The target is a DUF4272 domain-containing protein from Thermoactinomycetaceae. Its binding site spans several helices and the loops beside them, mixing aromatic and aliphatic side chains with polar and charged ones.

Target sequence: MISDVMLERKQRSEAKLKANGVPVHPRLVYEESESAFRFQTAQDVAKRAFALYNLLGVIFYEKPEEIVDWVKNEGLWSTLSPKEREICEIPVSDLDEGEKVWKLRAMQSHRITWRTEALWALLWAMGEIEGLEWPTGQCDASWIGHIMPSLGDPTEPFIQNAQLRPVSEILDEADLVYRLMWAIQEEGEKIPEDIETFTVYERFVALEWLTHGLQWDELTE

The starting design, a 63-residue minibinder: MKSKPAFTTEEFYRLLGIIFEEYVEENEDDDLDEDEAEEFREWLIDLARNYKKLEIMFEFFYN

This is the structural model for those sequences.
């Protein structure tokens, strides 16, 4: 039986979906009770954000080994998922043209460049971002660069000072995103064209990881 | 030392062109319908857009 708190949350999410022309499944229950959730710690959220930031850096920079060295020197290599560590271990220095083509294909086949949006959602959950706007676009990538530690900086302040927003605020967004994902998956032809579905997916991954005690690779393809 | 992206802008778009040409060659003998070709084109456009976003995010990474 769905609790009053979760029922009220469901109703608020459904009202928002309706107001934006998104299909609603009237009997879809996310979780019956707030006791179903298993939150990651604020420190683990900061470590996960750091892992995502460095994964994105590894696929972008000409000398990703410097990033890998930094992560290892800070004692944070184990915060990357097994799949993420495989990506970080791909040789990338002095690539010839065929190797560069293969790398770009690999990045896009796993949609790794979209992890920016998962990172944004985690930073929002940490209170570093004021709000998650209706998902019709992509996050402000320059702001992420101002929040995250620079290459070679100590990471301890970012991790040890981490805090999370109130549980109620995080669960409001998690419920909304859960229902958005259902609509995208089951009623895709009825979704407004301006919805950025990969933004919704990345928020879903981040918030499910945050709220359900999951390992990252259980959620990503 | 100034950090640089793995690909210059010119190189990046050239590599996307190679990827598109390889896709066309791989499907030359198949009945590739117009919707599938458009999806692949959109996939390449997303890659270009998202890579540019990473460039913005990491502009001052090495401060």
């Amino acid at each position: 039986m769905i609790s009053d708190v979760m029922l009220e949350r469901k109703q608020r999410s459904e009202a928002k979906l309706k107001a934006n022309g998104v299909p609603v499944h009237p009997r879809l229950v996310y979780e019956e009770s707030e006791s179903a959730f298993r939150f990651q710690t604020a420190q683990d959220v900061a470590k996960r954000a750091f892992a995502l930031y460095n994964l994105l850096g590894v696929i972008f920079y000409e000398k990703p080994e410097e990033i890998v060295d930094w992560v290892k020197n800070e004692g944070l290599w184990s915060t990357l998922s097994p799949k993420e560590r495989e990506i970080c271990e791909i040789p990338v220095s002095d690539l010839d043209e065929g190797e560069k083509v293969w790398k770009l294909r690999a990045m896009q086949s796993h949609r790794i460049t979209w992890r920016t949006e998962a990172l944004w959602a985690l930073l929002w959950a940490m209170g570093e971002i004021e709000g998650l706007e209706w998902p019709t676009g992509q996050c402000d990538a320059s702001w992420i660069g101002h929040i995250m530690p620079s290459l070679g900086d100590p990471t301890e302040p970012f991790i040890q000072n981490a805090q999370l927003r109130p549980v109620s605020e995080i669960l409001d967004e998690a419920d909304l995103v859960y229902r958005l994902m259902w609509a995208i998956q089951e009623e895709g032809e009825k979704i407004p064209e301006d919805i950025e579905t990969f933004t919704v997916y990345e928020r879903f991954v981040a918030l499910e990881w945050l709220t359900h005690g999951l390992q990252w690779d259980e959620l990503t393809e | 030392m100034k950090s640089k992206p793995a690909f210059t802008t010119e190189e990046f778009y050239r590599l996307l062109g190679i990827i598109f040409e390889e896709y066309v060659e791989e499907n030359e003998d198949d009945d590739l319908d117009e919707d599938e070709a458009e999806e692949f084109r959109e996939w390449l456009i997303d890659l270009a857009r998202n890579y540019k976003k990473l460039e913005i995010m990491f502009e001052f990474f090495y401060n």

Every effect described here comes from evaluating the interface of a predicted structure, so both structures and outcomes are computed, not measured. Each trial makes substitutions in the best design so far, and only improvements carry forward.

Would you keep the N50->H + M57->I variant or drop it? Drop it; predicted binding suffers badly. In the binder's second helix, N50 hydrogen bonds to target T113 and Q138, while M57 nestles among target Y53, L56, T116, A141 and I144. The variant cannot be placed reliably. Histidine may miss the amide's hydrogen bonds, or branched isoleucine may fit poorly where flexible methionine sits.

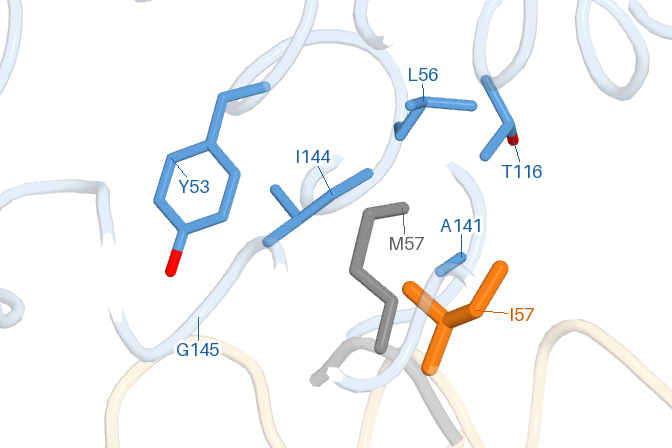
M57->I, with the old side chain gray, the new one orange, and target residues including Y53, L56 and I144 blue. Only one of the repeated predictions is pictured each time, with dashes for its possible hydrogen bonds; the text counts only contacts that most of the models share.

Does L47->K + F61->I leave binding unchanged? No, predicted binding falls sharply. L47, in the second helix, rests against target L104 and Q108, and F61, in the binder's tail, touches target Y53, I67, W70, S150 and L151. No dependable binding arrangement emerges afterward. Putting a charge beside the target's leucine is a plausible cost, though the two effects cannot be separated.

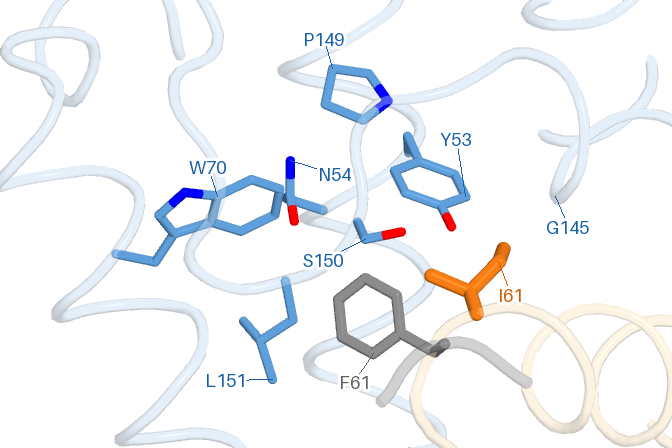
F61->I beside target Y53, W70, S150 and L151.

How does F61->Y affect the thermodynamic favorability of binding? It is predicted to stay about the same. The new tyrosine only grazes target Y53, G145, S150 and L151, giving up phenylalanine's packing and the backbone hydrogen bond to L151. Small gains elsewhere, such as binder L54 meeting target T113, may compensate, but a snug ring here appears dispensable.

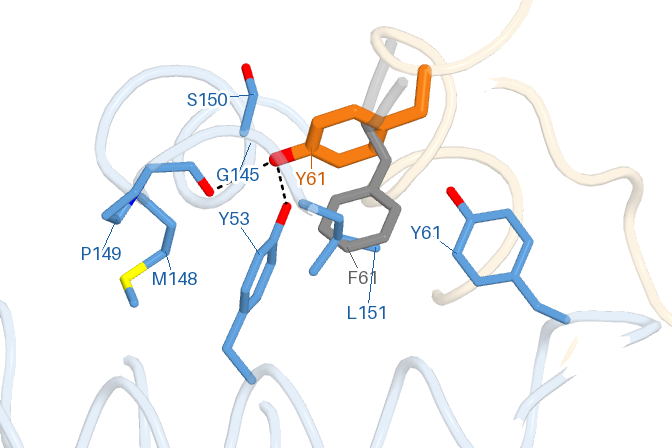
F61->Y near target Y53, G145, S150 and L151.

How does M57->L + F61->S stack up against the best design so far? Roughly level in predicted binding, so the starting design stays. Leucine retains methionine's contacts with target Y53, T116, A141 and I144, losing L56. Serine replaces the ring's broad packing with a hydrogen bond to target Y53. The likely reading is that leucine fills the hydrophobic pocket adequately while the tail accommodates a small polar group.

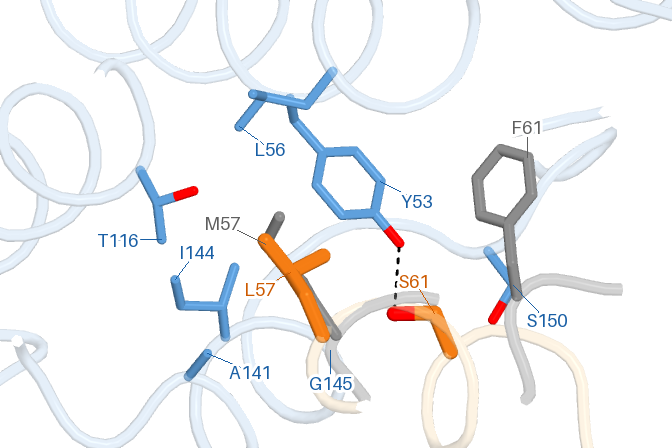
M57->L + F61->S with target Y53, T116, A141, I144 and S150.

Is F7->D + M57->H one to keep or to drop? Drop it; modelled binding is far worse. F7, in the binder's opening loop, lies against target K100 and L104, and M57 occupies the pocket by target Y53 and I144. The variant's position on the target is uncertain. Both substitutions bring polar groups to largely nonpolar contacts, and either could be costly to bury.

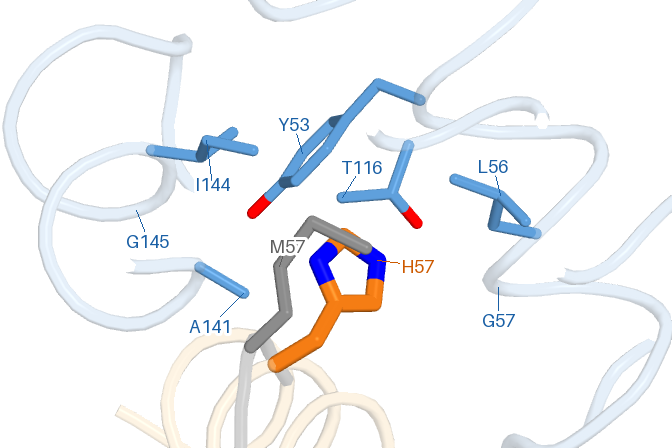
M57->H among target Y53, L56, A141 and I144.

Is binding the same after K4->Y + F58->N? No, it is predicted to weaken greatly, leaving no trustworthy complex to inspect. Binder K4 touches target E62 and pairs with it backbone to backbone, a bond tyrosine could in principle keep. Binder F58, in the second helix, covers target Y53, L56, G57 and F60. Losing that ring to a small amide seems the likelier problem, though it is not tested alone.

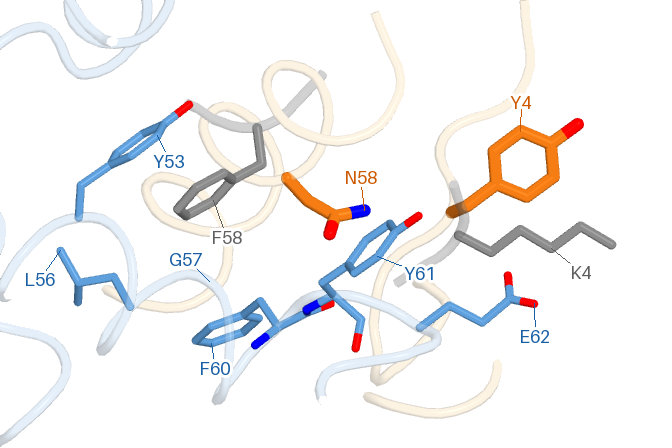
K4->Y + F58->N with target Y53, L56, F60 and E62.

What does I19->M + E22->Q do to the favorability of binding? It goes up in the prediction, and both substitutions carry forward. In the first helix, methionine keeps isoleucine's contacts with target L104 and R105 but loses V101, which binder L15 picks up. Glutamine turns a salt bridge with target R105 into a hydrogen bond. That arginine evidently accepts a neutral partner here, but the contacts do not clearly explain the gain.

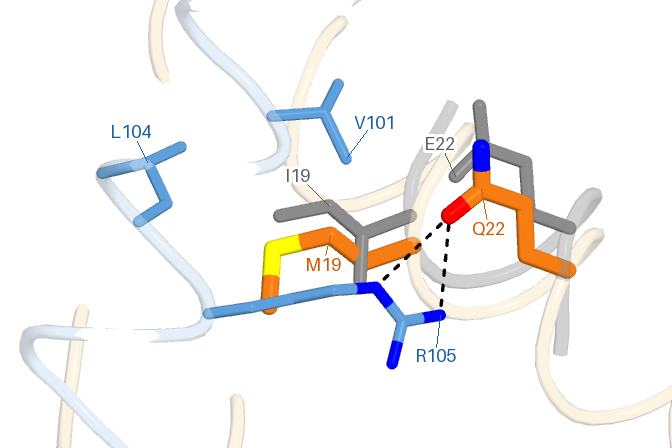
I19->M + E22->Q alongside target V101, L104 and R105.

Where does Y62->H stand against the best design so far? About level in computed binding, so tyrosine stays. This tail residue leans on target Y61 and L151 and hydrogen bonds to E66, whereas the smaller histidine keeps only the Y61 contact. Those lost interactions probably contribute little.

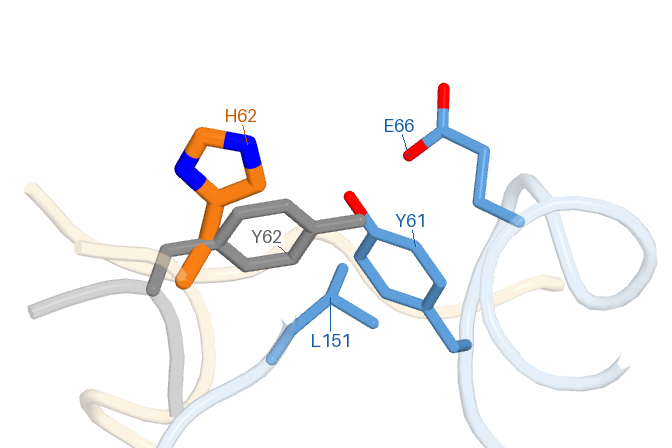
Y62->H next to target Y61, E66 and L151.

Would you keep or drop L15->M + Y51->Q? Drop it; expected binding deteriorates severely. L15, in the first helix, sits against target E97, K100, V101 and L104. Y51, in the second, lies on target F60 and hydrogen bonds to its backbone. With no credible placement for the variant, the cause is open: both new side chains are more flexible and may hold these surfaces less well.

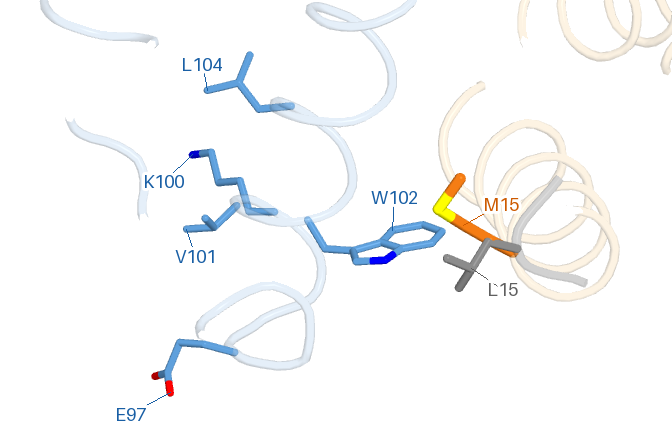
L15->M with target E97, K100, V101 and L104.

Does F12->L + M19->I leave binding where it is? No, predicted binding rises, making this the best design so far. Both first-helix positions keep their partners: target L104 for position 12, and L104 and R105 for position 19. Binder L47 gains target T113, while binder I18 loses target E97 and V101. The smaller leucine may let the helices settle differently, but the return to isoleucine could also contribute.

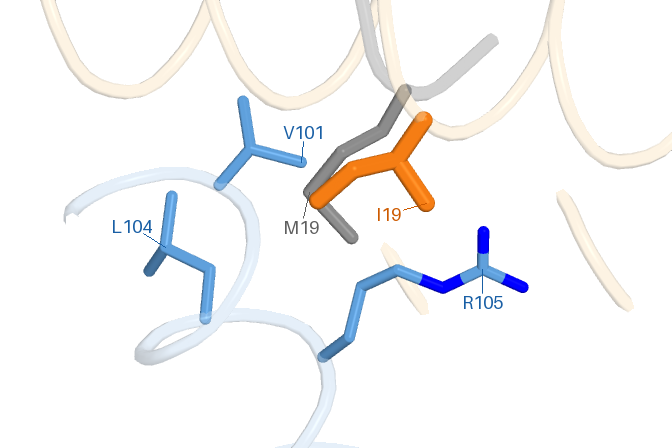
M19->I beside target V101, L104 and R105.

How is the favorability of binding affected by F7->Q? It drops steeply in the prediction. Phenylalanine's packing against target K100 and L104 gives way to a complex too uncertain to read. This substitution stands alone, so the loss traces to position 7. A polar amide is presumably a poor match for leucine and the hydrocarbon stem of lysine.

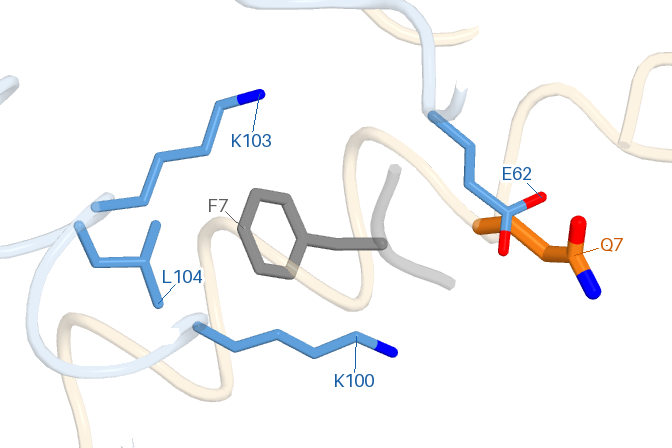
F7->Q, with the variant overlaid on the earlier design's pose, near target K100, K103 and L104.

How does W43->Q compare with the best design so far? It comes out ahead in predicted binding and carries forward. The second-helix tryptophan spreads across target Q108, R111 and F198, while glutamine simply hydrogen bonds to Q108. Binder R49 also gains a hydrogen bond to target Q138. This partly polar patch seems better served by a matching amide than by a bulky ring.

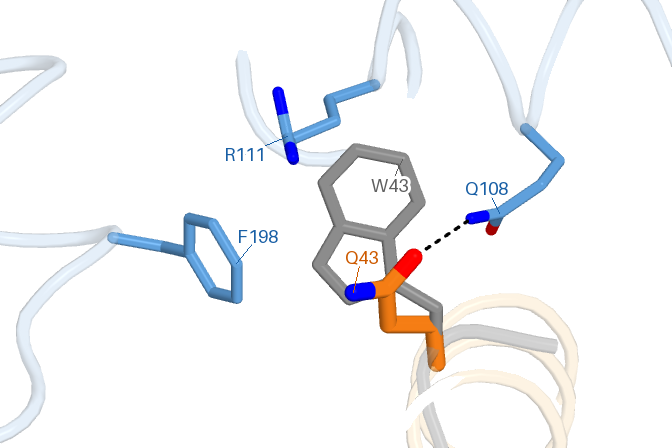
W43->Q with target Q108, R111 and F198.

Should F7->L be kept or dropped? Dropped; modelled binding suffers. Leucine still reaches target K100 and L104 but loses the ring's contact with K103, and binder S3 loses its hydrogen bond to the backbone of target K63. The penalty is milder than with glutamine, suggesting that hydrophobicity does part of the job and the ring's breadth does the rest.

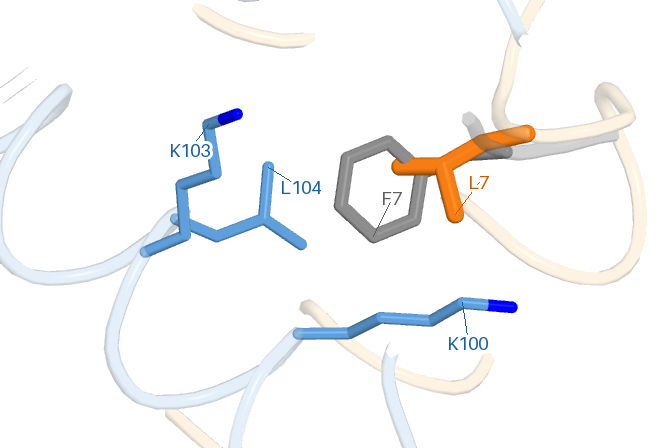
F7->L beside target K100, K103 and L104.

Does Y51->L + F61->Q leave binding unchanged? Yes, roughly, according to the prediction, so neither is adopted. Leucine touches target T113 in place of tyrosine's packing on F60 and M107 and its bond to the F60 backbone. Glutamine trades the ring's contacts around target Y53 and W70 for hydrogen bonds to G145 and S150, preserving the backbone pairing with L151. Gains and losses may offset each other.

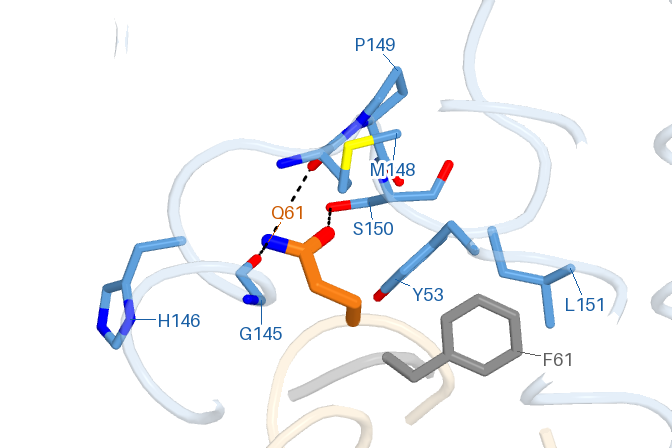
F61->Q near target G145, S150 and L151.

What happens to the favorability of binding with L12->Y + L44->A? It is predicted to fall a long way, and the pair is discarded. Tyrosine still contacts target L104, but alanine, in the second helix, loses leucine's hold on target Q108. The hydrogen bonds from binder Q43 and R49 to target Q108 and Q138 also disappear. Added bulk on one helix, lost bulk on the other, or both may shift how the binder sits.

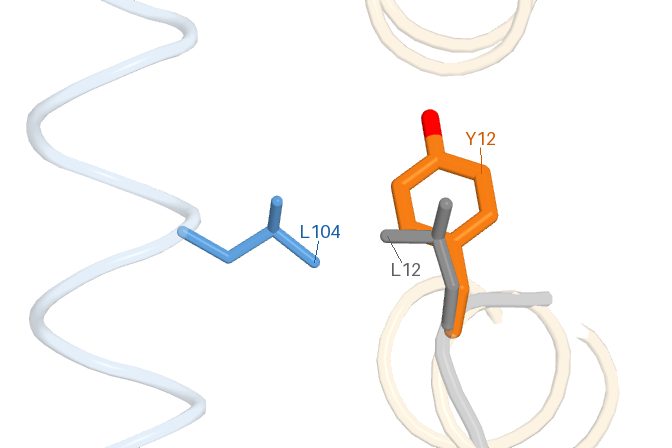
L12->Y next to target L104.

The best design overall carries F12->L + E22->Q + W43->Q, with position 19 back at isoleucine. Its predicted binding is far better than the starting design's, and its interface is modelled with confidence.

Final sequence: MKSKPAFTTEELYRLLGIIFEQYVEENEDDDLDEDEAEEFREQLIDLARNYKKLEIMFEFFYN

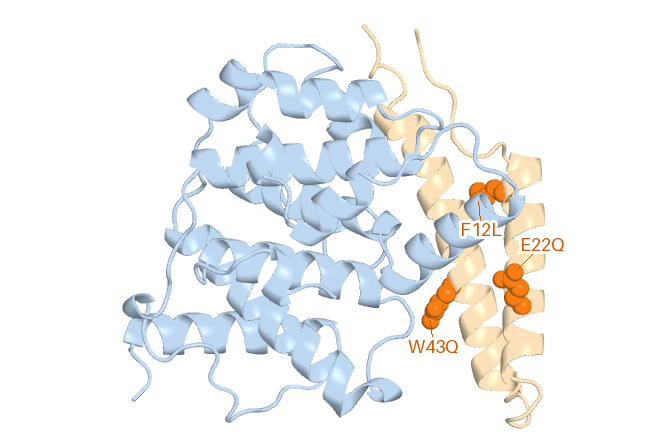
The final complex, with the target pale blue, the binder pale orange and the side chains that differ from the start as orange spheres.

For this target, the predictions favor a binder that covers two hydrophobic patches. Around target K100 and L104, binder position 7 gives the clearest lesson: phenylalanine beats leucine and far outperforms glutamine. Aliphatic L12, L15 and I19 complete that face of the binder. Around target Y53, L56 and F60, the packing comes from binder L54, M57 and F58, with leucine apparently acceptable at 57.

Alongside these patches, the predictions favor hydrogen-bonding amides: binder Q22 for target R105, Q43 for target Q108, and N50 for target T113 and Q138, though only Q43 is tested alone. Tail positions 61 and 62 are more forgiving and can take polar residues.

The predictions argue against a polar side chain at binder position 7 and tryptophan at 43. Less certainly, because the evidence comes from paired substitutions, they also discourage a charge at 47, polar residues at 57 or 58, isoleucine at 57, and enlarging 12 while shrinking 44.